Client: The target is a YraN family protein from Alicyclobacillus: MTRQETGRIAEEFACQYLTRTLGWTVLERNWRCRVGELDIVANDRGVLVVVEVRSRSGPAFGSPAESIAGAKAHQLQRLVPFLLNYLHRTDAQPLRIDAVAVYVRFGQITSFDHIRNLGL

The starting nanobody, numbered sequentially, is: EVQLVESGGGLVQPGGSLRLSCTASGMIRSIIYMGWYRQAPGNQRELAATIYSDGSTYYADSVKGRFTISRDKNTVYLQMNSLKPEDTAVYYCHLLASISGELSWFYWGQGTQVTVSS

Modelled complex:
Amino acid sequence: MTRQETGRIAEEFACQYLTRTLGWTVLERNWRCRVGELDIVANDRGVLVVVEVRSRSGPAFGSPAESIAGAKAHQLQRLVPFLLNYLHRTDAQPLRIDAVAVYVRFGQITSFDHIRNLGL
Amino acid sequence: EVQLVESGGGLVQPGGSLRLSCTASGMIRSIIYMGWYRQAPGNQRELAATIYSDGSTYYADSVKGRFTISRDKNTVYLQMNSLKPEDTAVYYCHLLASISGELSWFYWGQGTQVTVSS
């Protein structure tokens, strides 16, 4: 399984987890602007949530939180003004950045972690 | 409660300058970024400039080189030089801030009119 296929499977799993298990509404997938891209943008009962999806195969090095926190959270924050302009959001709104780390082994999803509130 | 208070708008001739300011008040734990959007009549709102907590900035191509965003604590400024009629718009201050708990909040000012006309 290619890295592209693994990433696509992980994103689809994350999207189904967010919608079917958590009851969130997915607003955008693979959203792009001139300064970058966001994997999933969702609404959790009035909270706008940017969700970064990561897939990993084989034995993990470090925690998914450590691999996503810090610099990646800062990168994602930089896109927020563009996202809010795109969504035409003009009222005060709560916002959160989450990650979903999906573990894939032998072509199968073996587990995942949902890490809430990265680096805000 | 967080509030944004904008000032500095007005009427100016082409080639002139204006300085907008916006102060965030209330119980704010940290500011993630501040910036300015603008909306000309009949157009969609556009992001004009942003300053992030690390001091880095973004400028739209339409204002780059003429506008300078800066920040002092909870106040953001937009120095607008070499103004053109195309810069005529309502300018909105915006802010992403951590207040308390696990959430951040995005806030908007009421807008201040900038008119560039001969």

Consultant: All structures and outcomes here are computed, so each verdict on binding comes from a predicted interface and not from a measurement.

Client: What does Tyr58Trp do in the binder's CDR2?

Consultant: It ranks about the same, so the starting design remains the baseline. Both rings lie against the target's Phe82, and the larger one finds no new partner.

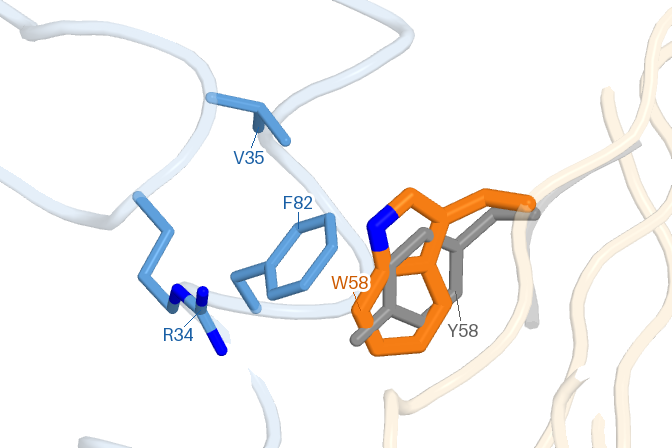
Tyr58Trp near target Arg34 and Phe82, with the old side chain gray, the new one orange and target residues blue. These views use one predicted model apiece and draw its polar contacts as dashes; the description keeps to bonds found in a majority of the models.

Client: And Tyr58Arg?

Consultant: That ranks far worse, and no reliable pose emerges. Arginine removes the ring that met target Phe82 and brings positive charge near target Arg34. Either could hurt, and since tryptophan is tolerated, an aromatic side chain seems to suit this spot.

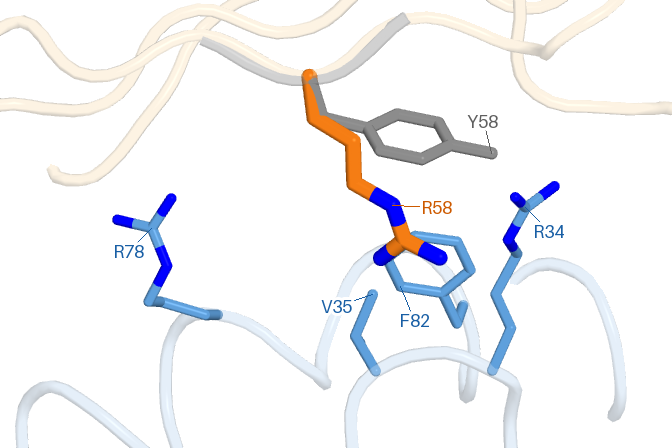
Tyr58Arg laid onto the baseline pose, near target Arg34, Arg78 and Phe82.

Client: What about Phe106Tyr in CDR3?

Consultant: This variant ranks better and becomes the baseline. Phenylalanine touches target Leu84 and forms a backbone hydrogen bond with Gln93. Tyrosine keeps both, packs against target Arg89, Gln93 and Leu95, and hydrogen-bonds to Arg89. A ring with a polar tip plausibly suits this partly greasy, partly polar patch.

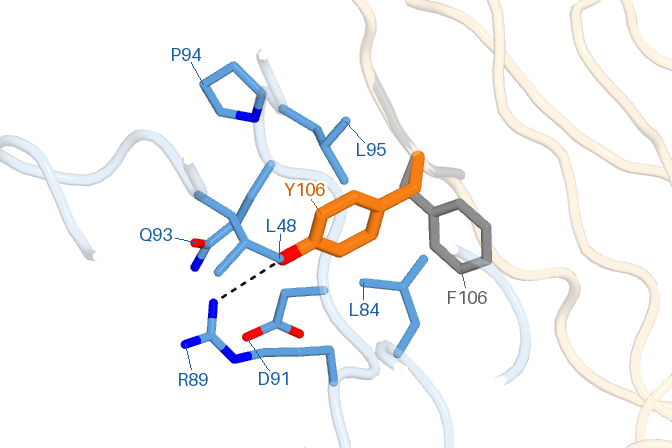
Phe106Tyr among target Leu84, Arg89, Gln93 and Leu95.

Client: How does Thr50Asn + Tyr52His + Ser104Pro + Tyr106Lys fare?

Consultant: Far worse, with no dependable pose. In the baseline's CDR2, Thr50 grazes target Pro81, while Tyr52 contacts target Arg78 and Pro81. In CDR3, Ser104 pairs its backbone with target Leu95. Proline lacks a backbone NH and might disrupt that pairing, and lysine gives up the ring at 106, but no single mutation can be blamed.

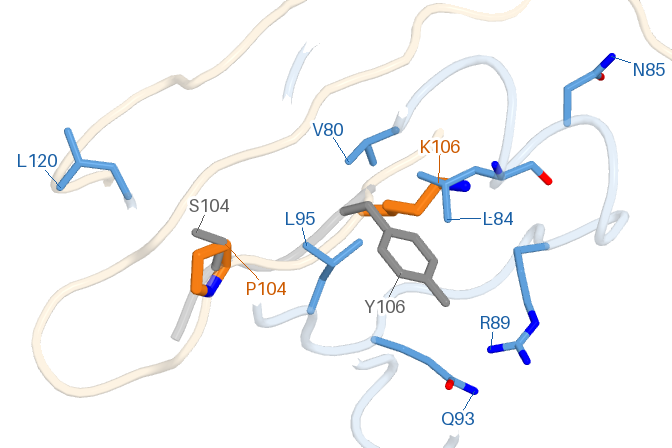
Tyr106Lys and Ser104Pro laid onto the baseline pose, near target Leu84, Arg89, Gln93 and Leu95.

Client: What happens with Trp105Glu in CDR3?

Consultant: It ranks worse. Tryptophan covers target Ala92, Gln93 and Pro94, whereas glutamate meets target Arg116 in a shifted pose. Binder Ile32, Tyr37 and Arg45 also lose contacts, suggesting that the broad ring helps hold the whole nanobody in position.

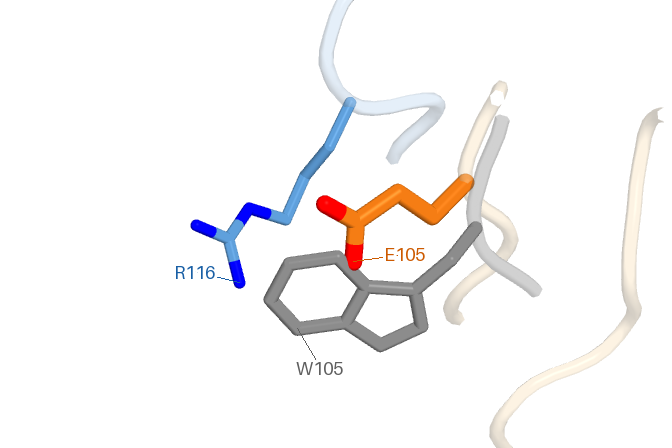
Trp105Glu near target Arg116, with the old binder laid onto the new pose.

Client: And Leu96Trp, also in CDR3?

Consultant: The ranking hardly moves, so leucine stays. Leucine touches target Val80, and tryptophan extends to Gln77, Leu95 and Ile97 as well. Binder Ser104 gains a hydrogen bond to the backbone of target Leu95, but binder Leu103 leaves target Arg96, so gains and losses may cancel.

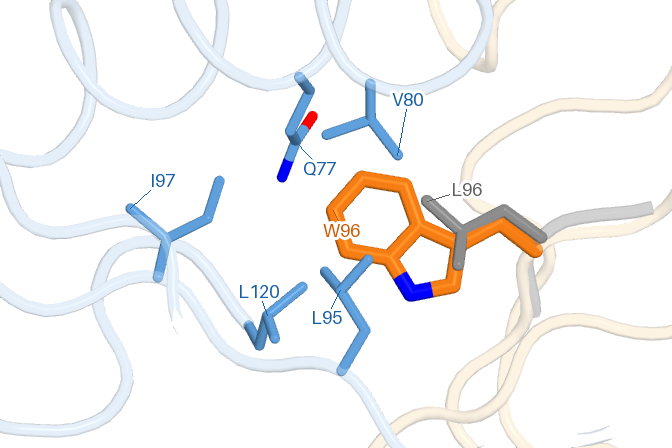
Leu96Trp beside target Gln77, Val80, Leu95 and Ile97.

Client: What about Ile32Leu + Leu96Trp + Ser98Ala + Gly101Ala?

Consultant: Together they rank better, and all are carried forward. Trp96 makes the contacts just described. In CDR1, Ile32 rested against target Gln77 and Leu120, which Leu32 only brushes. The CDR3 alanines lightly touch Leu120, where their predecessors had no steady contact, while binder Glu102 and Leu103 lose interactions. Trp96 alone made little difference, so the gain seems to need some of the other mutations, though the contacts don't show which.

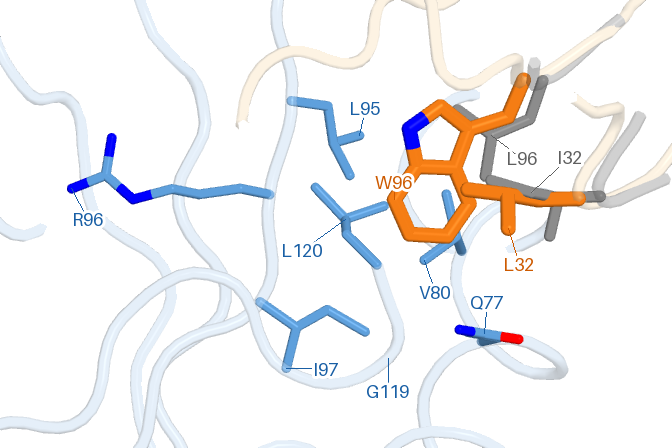
Leu96Trp and Ile32Leu near target Gln77, Val80, Leu95 and Leu120.

Client: How does Asp54Asn in CDR2 compare?

Consultant: It ranks far worse and yields no trustworthy pose. Aspartate forms a salt bridge with target Arg78. Asparagine is nearly the same size but neutral, which points to the negative charge as the important feature.

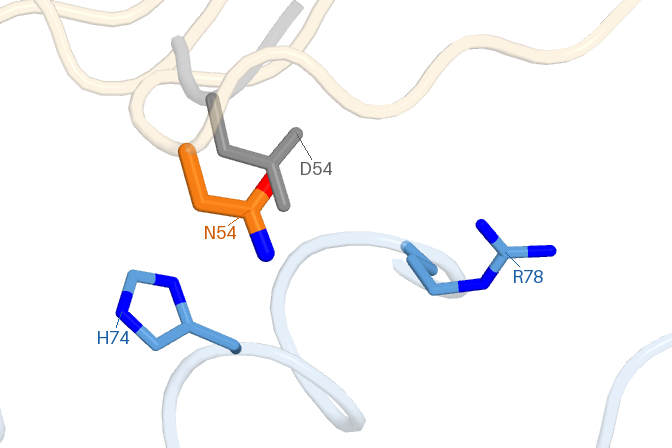
Asp54Asn near target His74 and Arg78.

Client: What does Ser104Ile do?

Consultant: This variant ranks far worse. Isoleucine keeps the backbone pairing with target Leu95 and the contact with Leu120, and also touches target Arg96. It cannot make serine's additional hydrogen bond to the Leu95 backbone, which may be costly in this baseline.

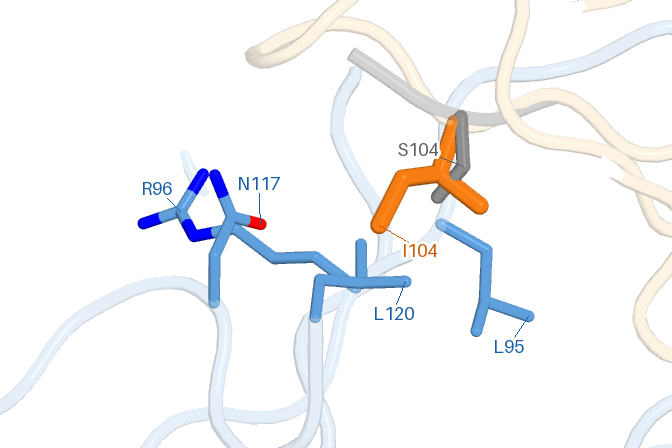
Ser104Ile beside target Leu95, Arg96 and Leu120.

Client: And Tyr52Gln + Asp54Trp + Trp96Phe + Trp105Phe?

Consultant: The combination ranks far worse, without a convincing pose. It removes the ring and the charge that met target Arg78, and shrinks the rings facing target Val80 and Pro94. Losing Asp54 could be enough, judging by the asparagine variant, but the effects can't be separated.

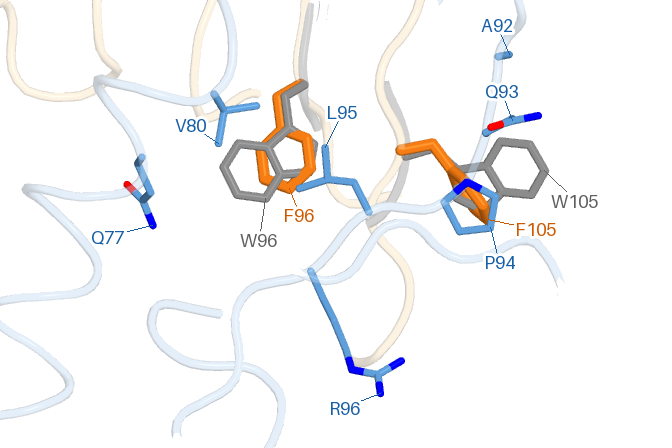
Trp96Phe and Trp105Phe laid onto the baseline pose, near target Val80, Pro94 and Leu95.

Client: What about Trp96Val?

Consultant: Valine ranks far worse. It reaches only target Leu95, giving up Gln77, Val80 and Ile97, and binder Ser104 loses its additional hydrogen bond. New contacts from binder Leu32 and Ala101 don't compensate. Leucine and tryptophan ranked alike earlier and both reach Val80, so valine is probably too short.

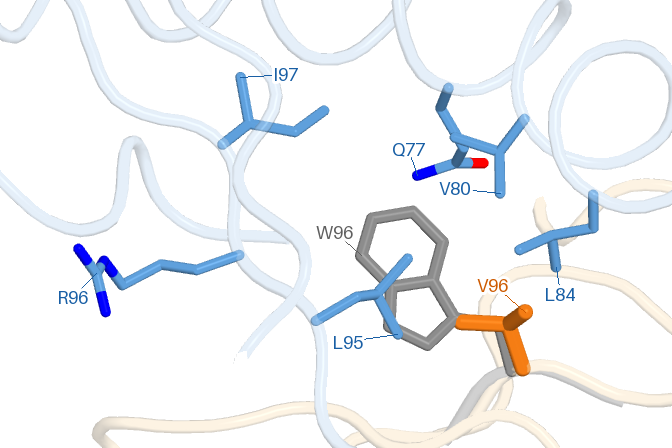
Trp96Val near target Gln77, Val80, Leu95 and Ile97.

Client: How does Leu32Thr fare?

Consultant: It ranks worse. Leucine skims target Gln77, Gly119 and Leu120, while threonine settles against Gln77 alone. A longer hydrophobic side chain may serve better near Leu120, though such light contacts are thin evidence.

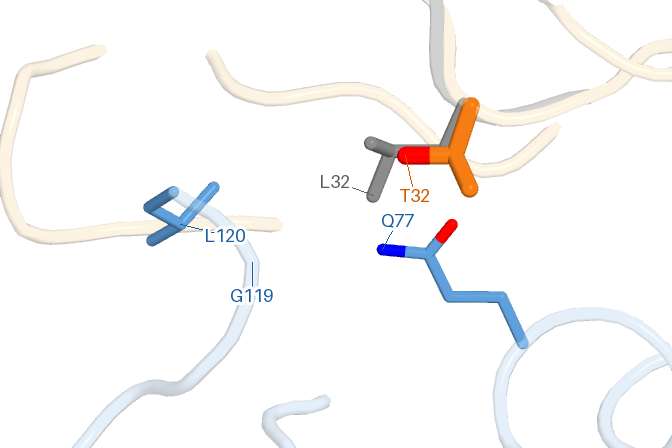
Leu32Thr near target Gln77, Gly119 and Leu120.

Client: What if we go back with Tyr106Phe?

Consultant: The reversal ranks far worse. In this baseline, tyrosine has an additional hydrogen bond to target Gln93 and packs against Leu84, Arg89, Gln93 and Leu95. Phenylalanine retains only Leu84 and the backbone pairing with Gln93, and binder Tyr52 slips off target Pro81. The hydroxyl is thus favored in both backgrounds, although its hydrogen-bond partner varies.

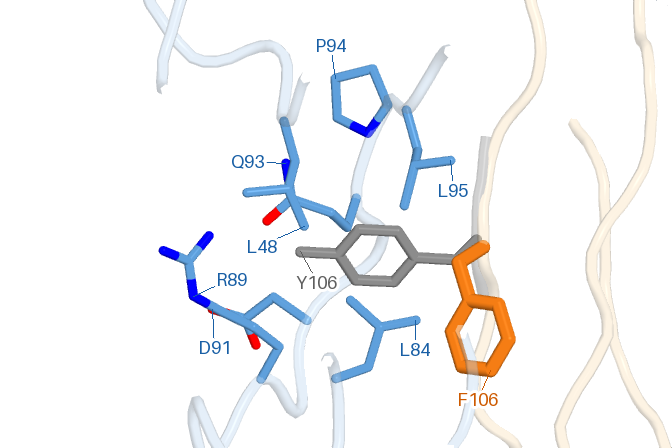
Tyr106Phe among target Leu84, Arg89, Gln93 and Leu95.

Client: And Tyr33Leu in CDR1?

Consultant: It ranks far better and becomes the baseline. Tyrosine touches target Val80 and Pro81, and leucine only Pro81. Binder Tyr52 loses Pro81, but other binder residues gain contacts: Arg45 with target Asn85, His94 with Pro81, and Tyr106 with Val80. The smaller side chain may let its neighbors settle closer to the target helix.

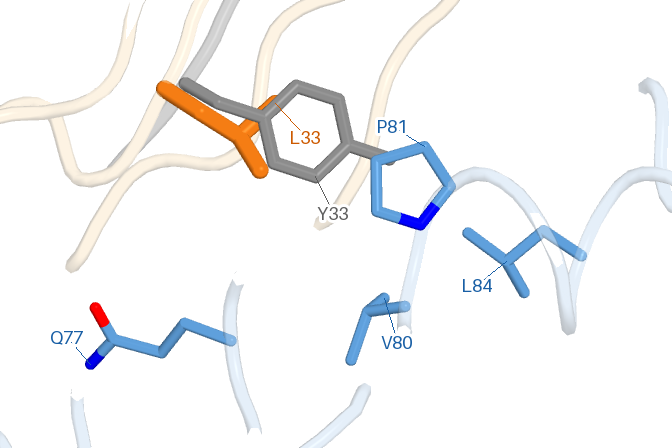
Tyr33Leu beside target Val80, Pro81 and Leu84.

Client: What does Ser56Glu do in CDR2?

Consultant: There is no real change in rank, so serine stays. Its hydrogen bond to target Arg78 gives way to simple packing. Glutamate forms no predicted salt bridge, so adding an acid near an arginine does not automatically help.

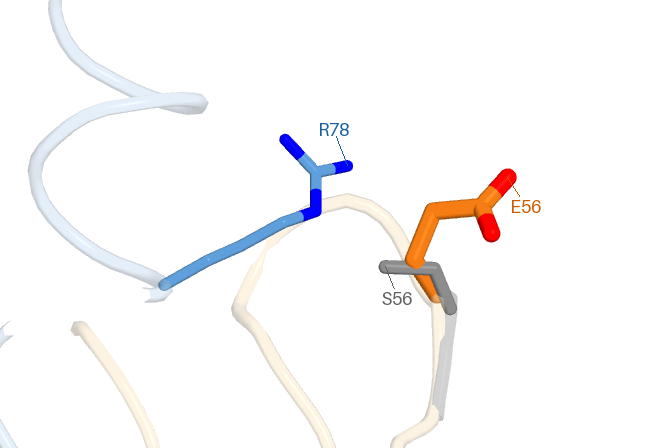
Ser56Glu beside target Arg78.

Client: What about Ser104Ile on this baseline?

Consultant: This time it ranks about the same, and serine is retained. Isoleucine again keeps the backbone pairing with target Leu95 and loses the additional hydrogen bond, now touching target Asn117 and Leu120. However, binder Trp96 gains a hydrogen bond to the Leu95 backbone. That may replace serine's, and would explain why the same mutation fares differently here.

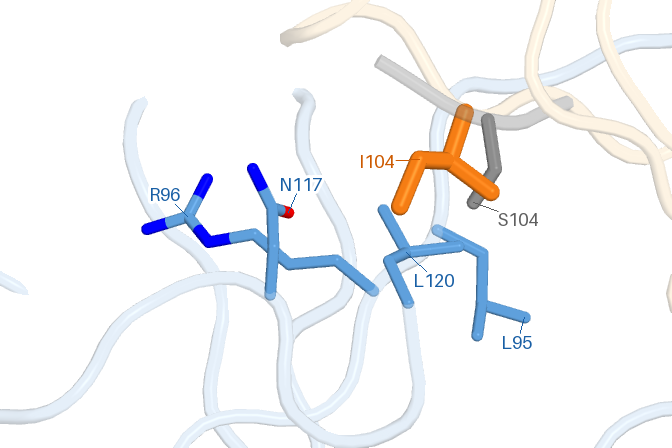
Ser104Ile beside target Leu95, Asn117 and Leu120.

Client: Which design is best overall?

Consultant: The one with Ile32Leu + Tyr33Leu + Leu96Trp + Ser98Ala + Gly101Ala + Phe106Tyr. It ranks far better than the start, and its interface is predicted with confidence.

Its sequence is: EVQLVESGGGLVQPGGSLRLSCTASGMIRSILLMGWYRQAPGNQRELAATIYSDGSTYYADSVKGRFTISRDKNTVYLQMNSLKPEDTAVYYCHLWAAISAELSWYYWGQGTQVTVSS

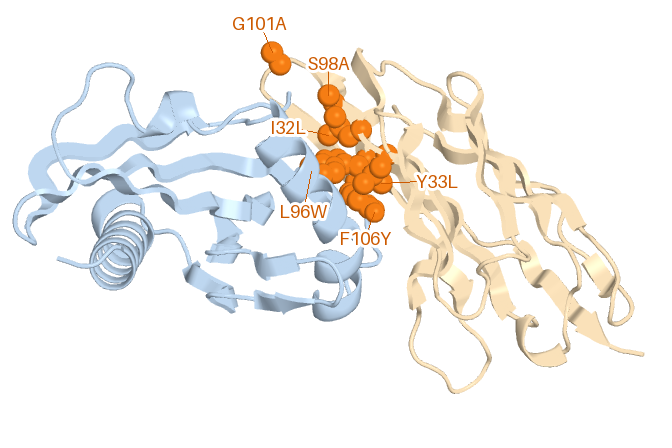
The final complex, with the target pale blue, the binder pale orange and side chains that differ from the start as orange spheres.

Client: What does this target want from a binder?

Consultant: The predictions favor hydrophobic cover of the target helix around Val80, Pro81 and Leu84, together with backbone pairing from binder positions 104 and 106 to target Leu95 and Gln93. The binder's framework contributes through Tyr37, Arg45, Leu47 and Trp108, and its Asp61 forms a salt bridge with target Arg34, though none of these was varied.

In the binder, the favored choices are tyrosine at 106, tryptophan at 105, an aromatic at 58, and a hydrophobic residue at 96 long enough to reach target Val80. Leucine is preferred to tyrosine at 33 and to threonine at 32. Aspartate at 54 appears important, although its salt bridge to target Arg78 is not among the final design's predicted contacts. Serine is the safer choice at 104, where tolerance of isoleucine depends on the background.

The models argue against arginine at 58, glutamate at 105, valine at 96, neutralizing 54 and removing the hydroxyl at 106. They also caution against adding bulk for its own sake, since the largest single-mutation gain comes from a smaller side chain.